# Designing a minibinder against an anticodon-binding domain

An arginine projects from a helix of the target, an anticodon-binding domain-containing protein from Verrucomicrobiota. It shares the site with a second arginine, a leucine, a phenylalanine and a stretch of exposed backbone. Our 90-residue minibinder meets them with its first and third helices. Every structure and binding effect here is computed, and none is measured.

Target: MFSPRFRIEHYAGNFPLWLAPDQVRVITLNDDEALINYAKPIVAELRANMVRVDADYSATPFKAKISNAEQLRIHTMLVIGGRDMEAGQVSVRLHHGGPQGAKPKAEVVAEILAAIKERRA

Starting binder: DRKLVNETQEDLISYQNELTDNEAYFIKTGNYGLKDFIMFAKDKRDLKKDRKKTLKELRKKGISKDDVDSIDMLFSDALEQLSSILMVLS

Predicted complex (target, then binder):
């Protein structure tokens, strides 16, 4: 049986999504209520599928939101701006890979669930 | 100005998403040549100029350091994406 310390040292603290203690954070670009209302169903769907997800809906400047998520080693950040909301998309950001582009929200959710189920690195 | 900061951030995130689409296209298809490399090399040089100009103007308007830093991070991310695209095209 692998100890938690061995897994941390093996990945150098850069856990794959399925193993990450904090998997996903949904981050609004600002505190506009429309963005928050768009984000809440996404968080609820991920949580219902047992994803370790939280949200940052605060008025905190965007870089500070990203820095906090990176300090906590959140694997995947789902960034939501007004243009994302209008297009039915989310902008994906990875702790180790930075911006990954915008994708339809249903596609992003499906990809996260598949990556966890398949234990992708 | 909160509106100016928000619009600038939205513009840069949209640009990052376009760069992601472009890179994925080039990797998937291999459909590129010297013209593409020259175009994106120019885009990288232009974005460096836009970064300096934009940050200077935001500071002149008294935009907070935290908001300027947020915009600067978005420029930096886009510049890294352009470097990645140029590696693919090289």
């Amino acid at each position: 049986m692998f100890s938690p310390r061995f897994r941390i040292e093996h990945y150098a603290g850069n856990f794959p999504l399925w193993l990450a203690p904090d998997q996903v954070r949904v981050i609004t670009l600002n505190d506009d209520e429309a963005l928050i209302n768009y984000a809440k169903p996404i968080v609820a769907e991920l949580r219902a599928n047992m994803v370790r997800v939280d949200a940052d809906y605060s008025a905190t400047p965007f870089k500070a939101k990203i820095s906090n998520a990176e300090q906590l080693r959140i694997h995947t950040m789902l960034v939501i701006g007004g243009r994302d909301m209008e297009a039915g998309q989310v902008s994906v950001r990875l702790h180790h890979g930075g911006p990954q582009g915008a994708k339809p929200k249903a596609e992003v959710v499906a990809e996260i669930l598949a990556a966890i189920k398949e234990r992708r690195a | 100005d909160r509106k100016l900061v928000n619009e600038t951030q939205e513009d840069l995130i949209s640009y990052q998403n376009e760069l992601t689409d472009n890179e994925a296209y080039f990797i998937k298809t291999g459909n590129y040549g010297l013209k593409d490399f020259i175009m994106f090399a120019k885009d990288k040089r232009d974005l460096k100029k836009d970064r300096k100009k934009t940050l200077k103007e935001l500071r002149k308007k008294g935009i907070s350091k935290d908001d300027v830093d947020s915009i600067d991070m978005l420029f930096s991310d886009a510049l890294e994406q352009l470097s990645s695209i140029l590696m693919v095209l090289s």

1. Binder Glu10 rests against target Leu29, Gly81 and that arginine, Arg83, and hydrogen-bonds to the Gly82 backbone, while binder Asp11 forms a salt bridge with Arg83. With E10I and D11N, would the binder hold on more firmly? No, far less firmly, by prediction. No reliable binding arrangement emerges. Removing two negative charges beside an arginine is a plausible cause, and we keep the starting design.

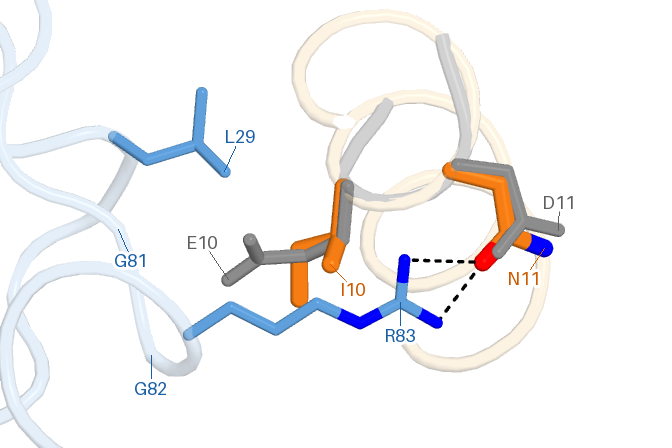
E10I and D11N beside target Leu29, Gly81, Gly82 and Arg83, with old side chains gray, new ones orange and target residues blue. Throughout, dashed lines are the polar contacts of just the one model drawn; some don't hold up in repeat predictions, and the text doesn't count them.

2. Binder Gln9 lies against target Leu29, and binder Ala24 has no steady contact. Are Q9M and A24R bad news for binding? No, good news: predicted binding rises, and both carry forward. Met9 touches target Phe62 as well as Leu29, suitable company for a flexible, nonpolar chain. Arg24 hydrogen-bonds to the backbone of target Gln100, though near the like-charged Lys103. Either substitution could supply the gain.

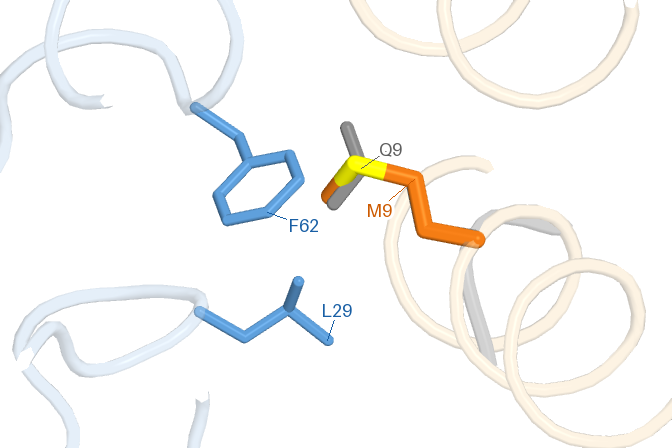
Q9M with target Leu29 and Phe62.

3. Binder Asn17 hydrogen-bonds to target Ser91 and lies along Gly101 and Ala102; binder Asp77 pairs with target Arg93 and touches Pro99. Do N17L and D77W make a weaker binder? Yes, it is predicted to be weaker. Leu17 loses the hydrogen bonding, and Trp77 trades the salt bridge for contact with target Phe62, Ile66 and Arg93. Added nonpolar surface apparently cannot repay those polar losses.

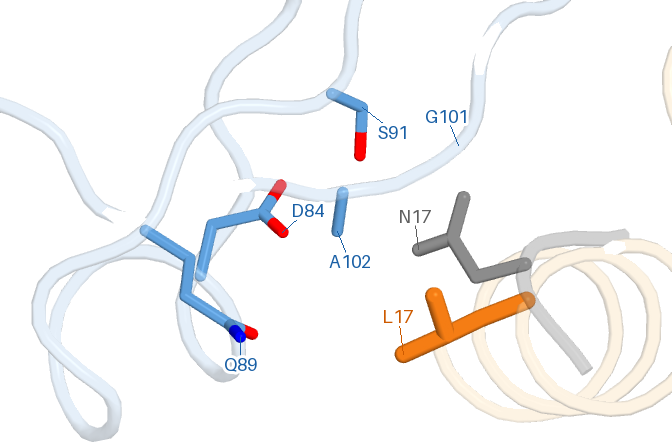
N17L with target Ser91, Gly101 and Ala102.

4. Binder Thr20 sits against target Gln100 and Gly101. Does T20A hurt or help? It helps predicted binding, and this mutant becomes the best design so far. Ala20 touches only Gln100, and binder Arg24 is no longer close to target Lys103. A smaller side chain may let the helix settle more comfortably against the target's backbone.

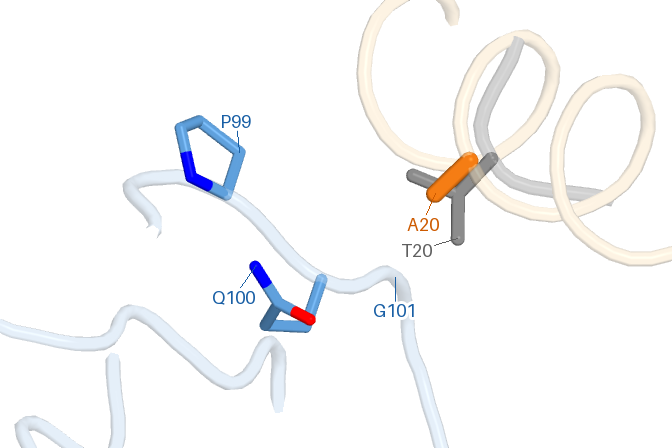
T20A with target Pro99, Gln100 and Gly101.

5. Binder Asp11 and Asp77 form salt bridges with target Arg83 and Arg93, respectively. If we can afford only improvements, does a mutant with D11N and D77S qualify? It does not; computed binding goes down. Asn11 still hydrogen-bonds to Arg83, but Ser77 scarcely reaches Arg93 or Pro99. Losing the charge pairs probably explains the decline, though we cannot apportion it.

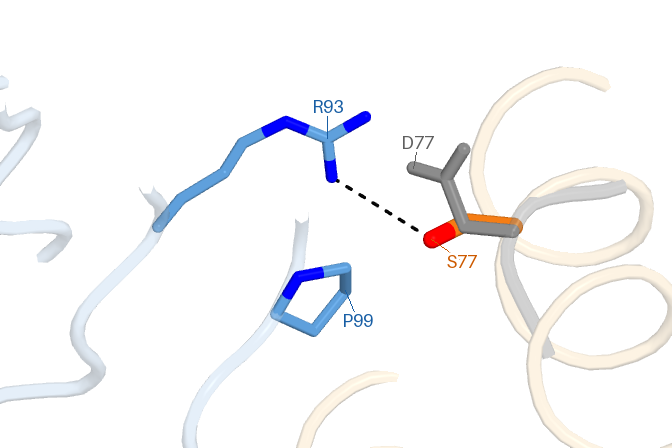
D77S with target Arg93 and Pro99.

6. Binder Glu10 touches target Leu29, Gly81 and Arg83, and now hydrogen-bonds to the backbones of Gly82 and Arg83. Where does D at this position, the E10D substitution, land relative to the best design so far? On par in the prediction, so Glu10 stays. The shorter Asp10 retains only the Gly82 bond and contact with Arg83, which suggests that the acidic group matters more than its reach.

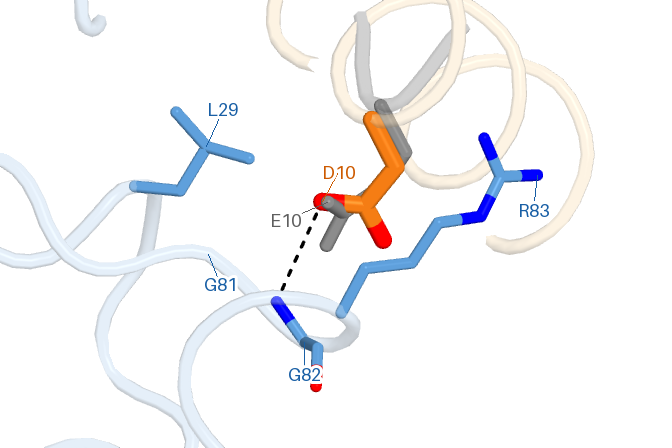
E10D with target Leu29, Gly81, Gly82 and Arg83.

7. Binder Ile13 leans on target Leu29, and binder Ser70 hydrogen-bonds to the backbones of target Phe62 and Lys63. Would I13W and S70Y give a firmer hold? No, the expected hold is much weaker. The mutant cannot be placed on the target with any certainty. One or both aromatic rings may simply be too large for the space.

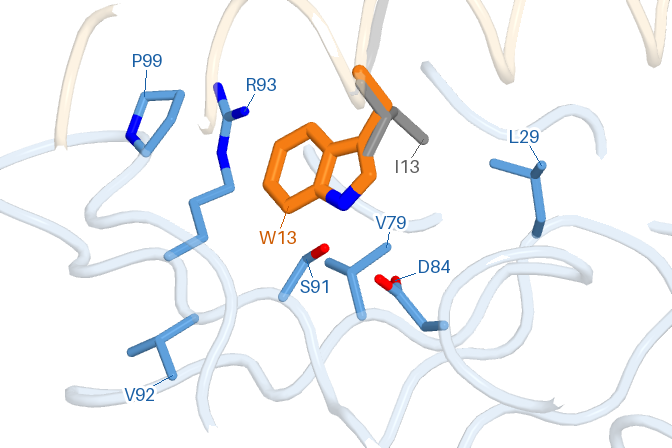
I13W, overlaid on the earlier design's pose, with target Leu29, Val79, Ser91 and Arg93.

8. Binder Ala20 touches target Gln100, while binder Asp77 meets target Arg93 and Pro99. Do A20K and D77N spell trouble? Yes, predicted binding suffers badly. We have no trustworthy complex to inspect, but lysine may crowd the target's backbone, and neutral asparagine cannot form a salt bridge.

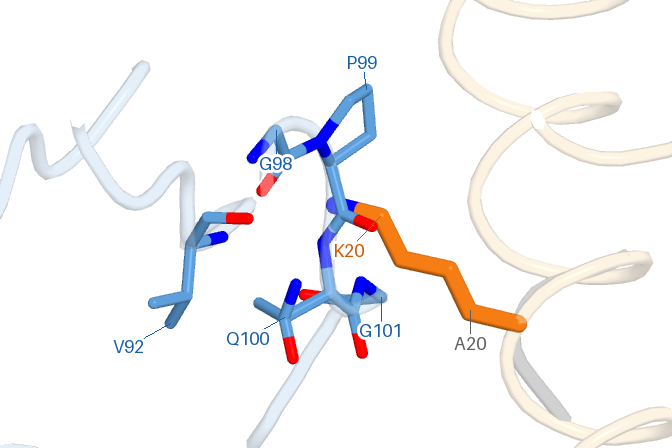
A20K, overlaid on the earlier design's pose, with target Pro99, Gln100 and Gly101.

9. Binder Asp46, on the second helix, has no steady target contact, whereas Asp77 still pairs with target Arg93. Would you say D46N and D77E weaken the binder? It is predicted to be stronger, in fact, and we keep both. Asn46 stays out of the interface. Glu77 preserves the salt bridge but leaves target Pro99, and binder Glu10 settles against target Gly82. The longer acid may meet Arg93 more comfortably, although neither substitution is tested alone.

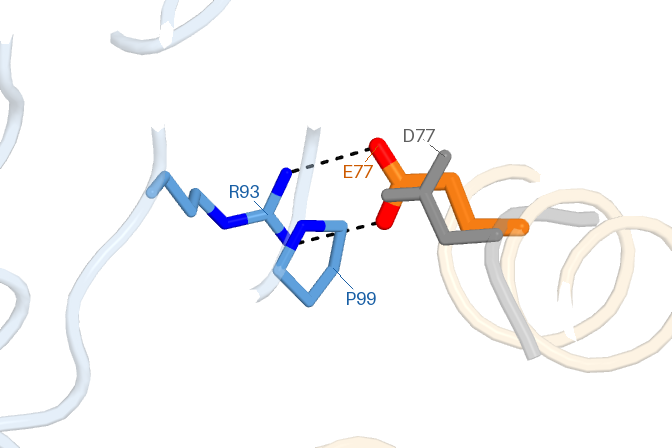
D77E with target Arg93 and Pro99.

10. Binder Ser14 hydrogen-bonds to target Arg83. Is S14E a help or a hindrance? Neither, as computed, so Ser14 remains. Glu14 makes a salt bridge with Arg83, but binder Glu10 and Asp11 already attend that arginine, and another acid may have little to add.

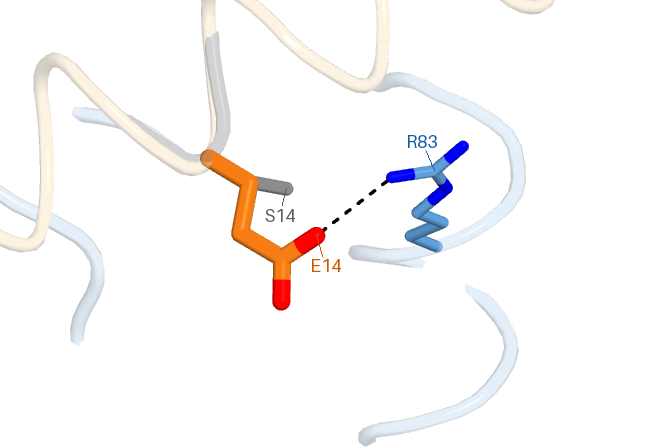
S14E with target Arg83.

11. Binder Met9 lies against target Leu29 and Phe62, and binder Ala20 against target Gln100. On a budget reserved for better binders, do M9Y and A20T earn a place? They do not; predicted binding falls steeply. Tyr9 keeps the same partners, Thr20 regains target Gly101, and binder Arg24 again approaches target Lys103. Threonine has already fared worse than alanine here, and the rigid tyrosine may add a cost that the contacts do not reveal.

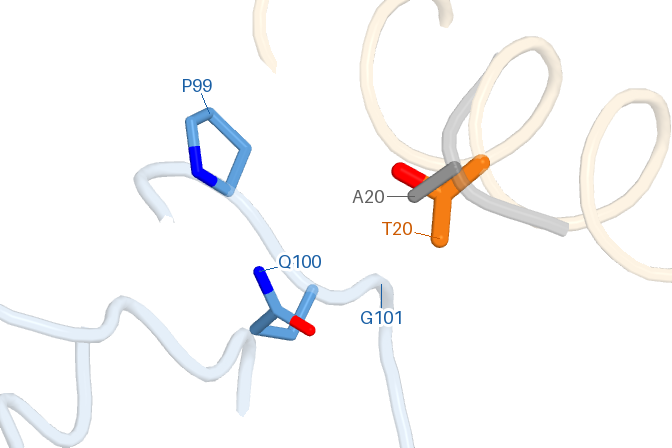
A20T with target Pro99, Gln100 and Gly101.

12. Binder Asn6 hydrogen-bonds to target Asn30, and binder Ala20 touches target Gln100. Where do N6H and A20H leave us against the best design so far? Below it in predicted binding. His6 keeps the Asn30 bond. His20 reaches target Gly101 and bonds to the Gln100 backbone, while binder Arg24 loses its own bond there. Bulk at position 20 may be displacing a neighbor, though His6 could share the blame.

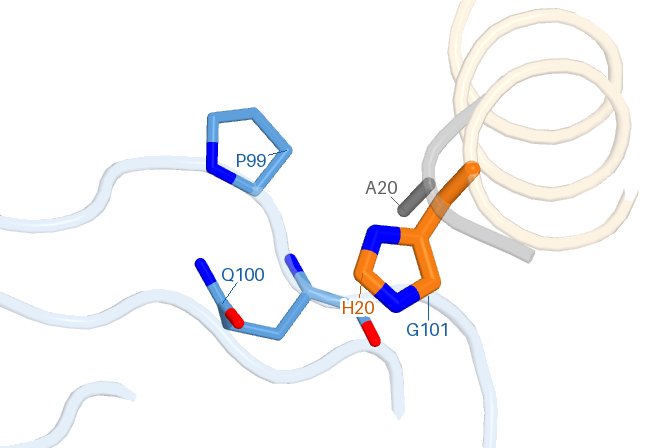
A20H with target Pro99, Gln100 and Gly101.

13. Binder Asp50, on the second helix, makes no lasting contact with the target. Would D50E tighten the grip? No, the modelled grip is about as firm as before, and Asp50 stays. Glu50 also finds no partner, so a change that preserves charge away from the interface understandably does little.

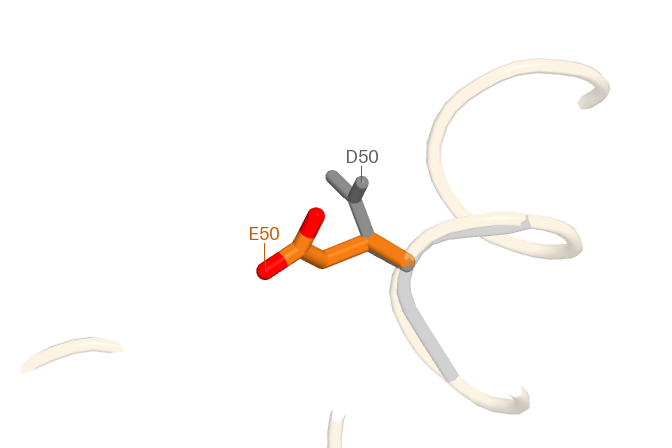
D50E, with no target residue near enough to be drawn.

14. Binder Glu10 touches target Leu29 and bonds to the Gly82 and Arg83 backbones; binder Met73 nestles among target Phe62, Lys63 and Ile66. Are E10H and M73Y bad news? Yes, computed binding suffers greatly. His10 keeps the Gly82 bond but gives up the Arg83 bond and the negative charge, while Tyr73 loses Phe62. Either loss could matter.

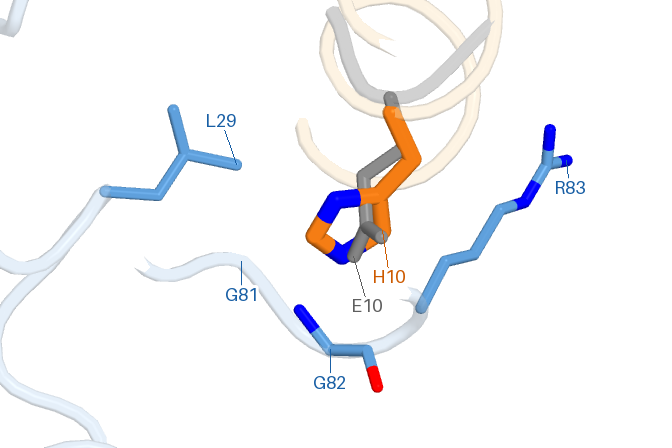
E10H with target Leu29, Gly81, Gly82 and Arg83.

15. Binder Met9 and Ile13 share target Leu29, with Met9 also reaching Phe62. Might M9L and I13L give a weaker binder? No, just an equivalent one by prediction, and neither is kept. Both leucines touch Leu29. Leu9 loses target Phe62, which binder Ser70 now presses against, and binder Ser14 loses its bond to target Arg83. This patch seems tolerant of similarly sized nonpolar chains.

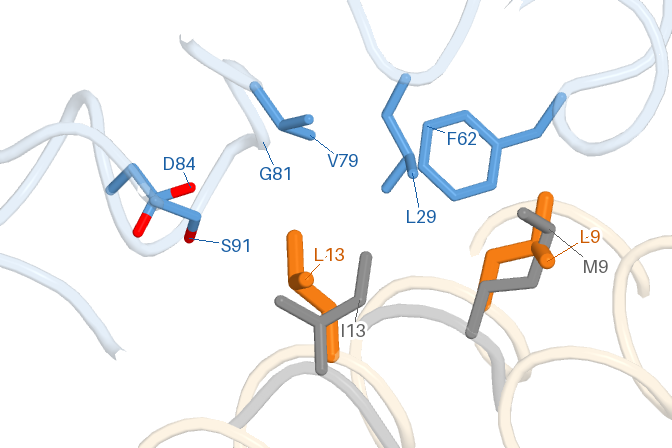
M9L and I13L with target Leu29, Phe62 and Val79.

16. Binder Ala20 rests on target Gln100, and binder Met87 has no regular partner on the target. Do A20S and M87K hurt or help? Neither, the prediction says, so the best design so far stands. Ser20 keeps Gln100 and adds a hydrogen bond to the target's Pro99 backbone, while Lys87 stays unengaged. Serine is presumably small enough to fit, but its new bond may merely replace one to water.

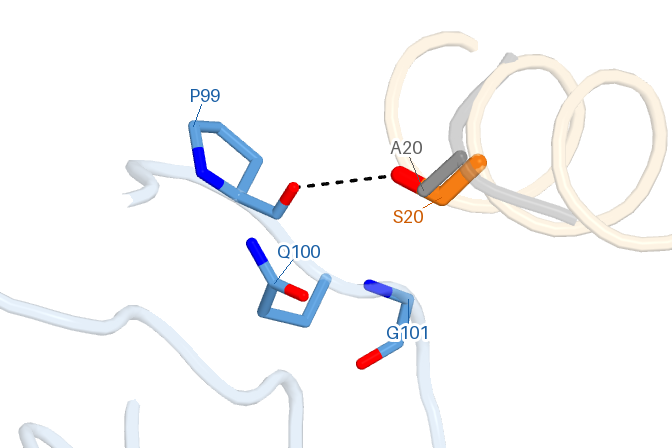
A20S with target Pro99, Gln100 and Gly101.

17. Binder Asp11 pairs with target Arg83, and binder Gln16 lies on target Pro99. If only gains are worth paying for, do D11V and Q16F make the cut? They do not; expected binding drops sharply, and no dependable placement is found. Valine cannot keep the salt bridge and phenylalanine may crowd the loop, but we cannot separate their effects.

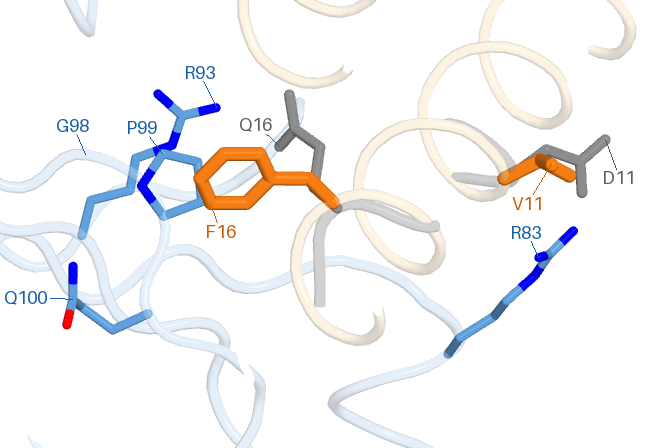
D11V and Q16F, overlaid on the earlier design's pose, with target Arg83, Arg93 and Pro99.

The best design overall is mutant 9, which carries Q9M, T20A, A24R, D46N and D77E. It is predicted to bind far better than the start, with a confidently modelled interface.

Final binder: DRKLVNETMEDLISYQNELADNERYFIKTGNYGLKDFIMFAKDKRNLKKDRKKTLKELRKKGISKDDVDSIDMLFSEALEQLSSILMVLS

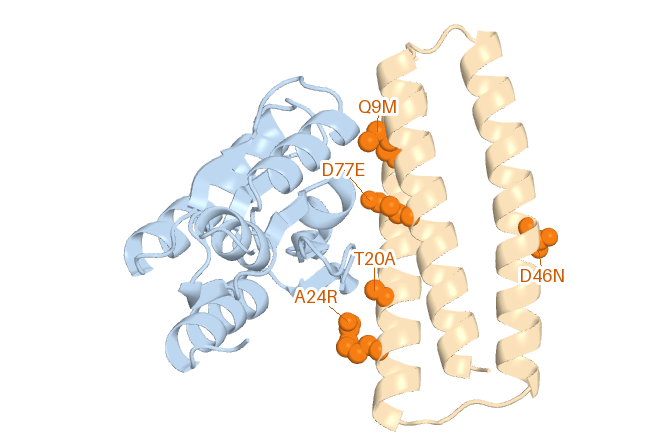
The final complex, with the target pale blue, the binder pale orange and side chains that differ from the start as orange spheres.

So what does this target want? The predictions favor acids facing its arginines: glutamate or aspartate at binder position 10 and aspartate at 11 beside target Arg83, and an acid at 77, probably best as glutamate, for target Arg93. Every mutant that removes one of these charges fares worse, though always alongside another substitution. An extra acid at 14 brings no clear gain.

They also favor medium-sized nonpolar chains at binder positions 9 and 13 over target Leu29, and a small residue at 20 against target Gln100, where alanine gives the only gain traced to a single substitution. The best design retains binder Asn17 for its bond to target Ser91, binder Arg24 and Ser70 for bonds to the target's backbone, and binder Met73 against target Phe62 and Ile66.

The predictions discourage neutralizing the interface acids, enlarging position 20 and bringing large aromatic rings into the interface, although those rings appear only in double mutants.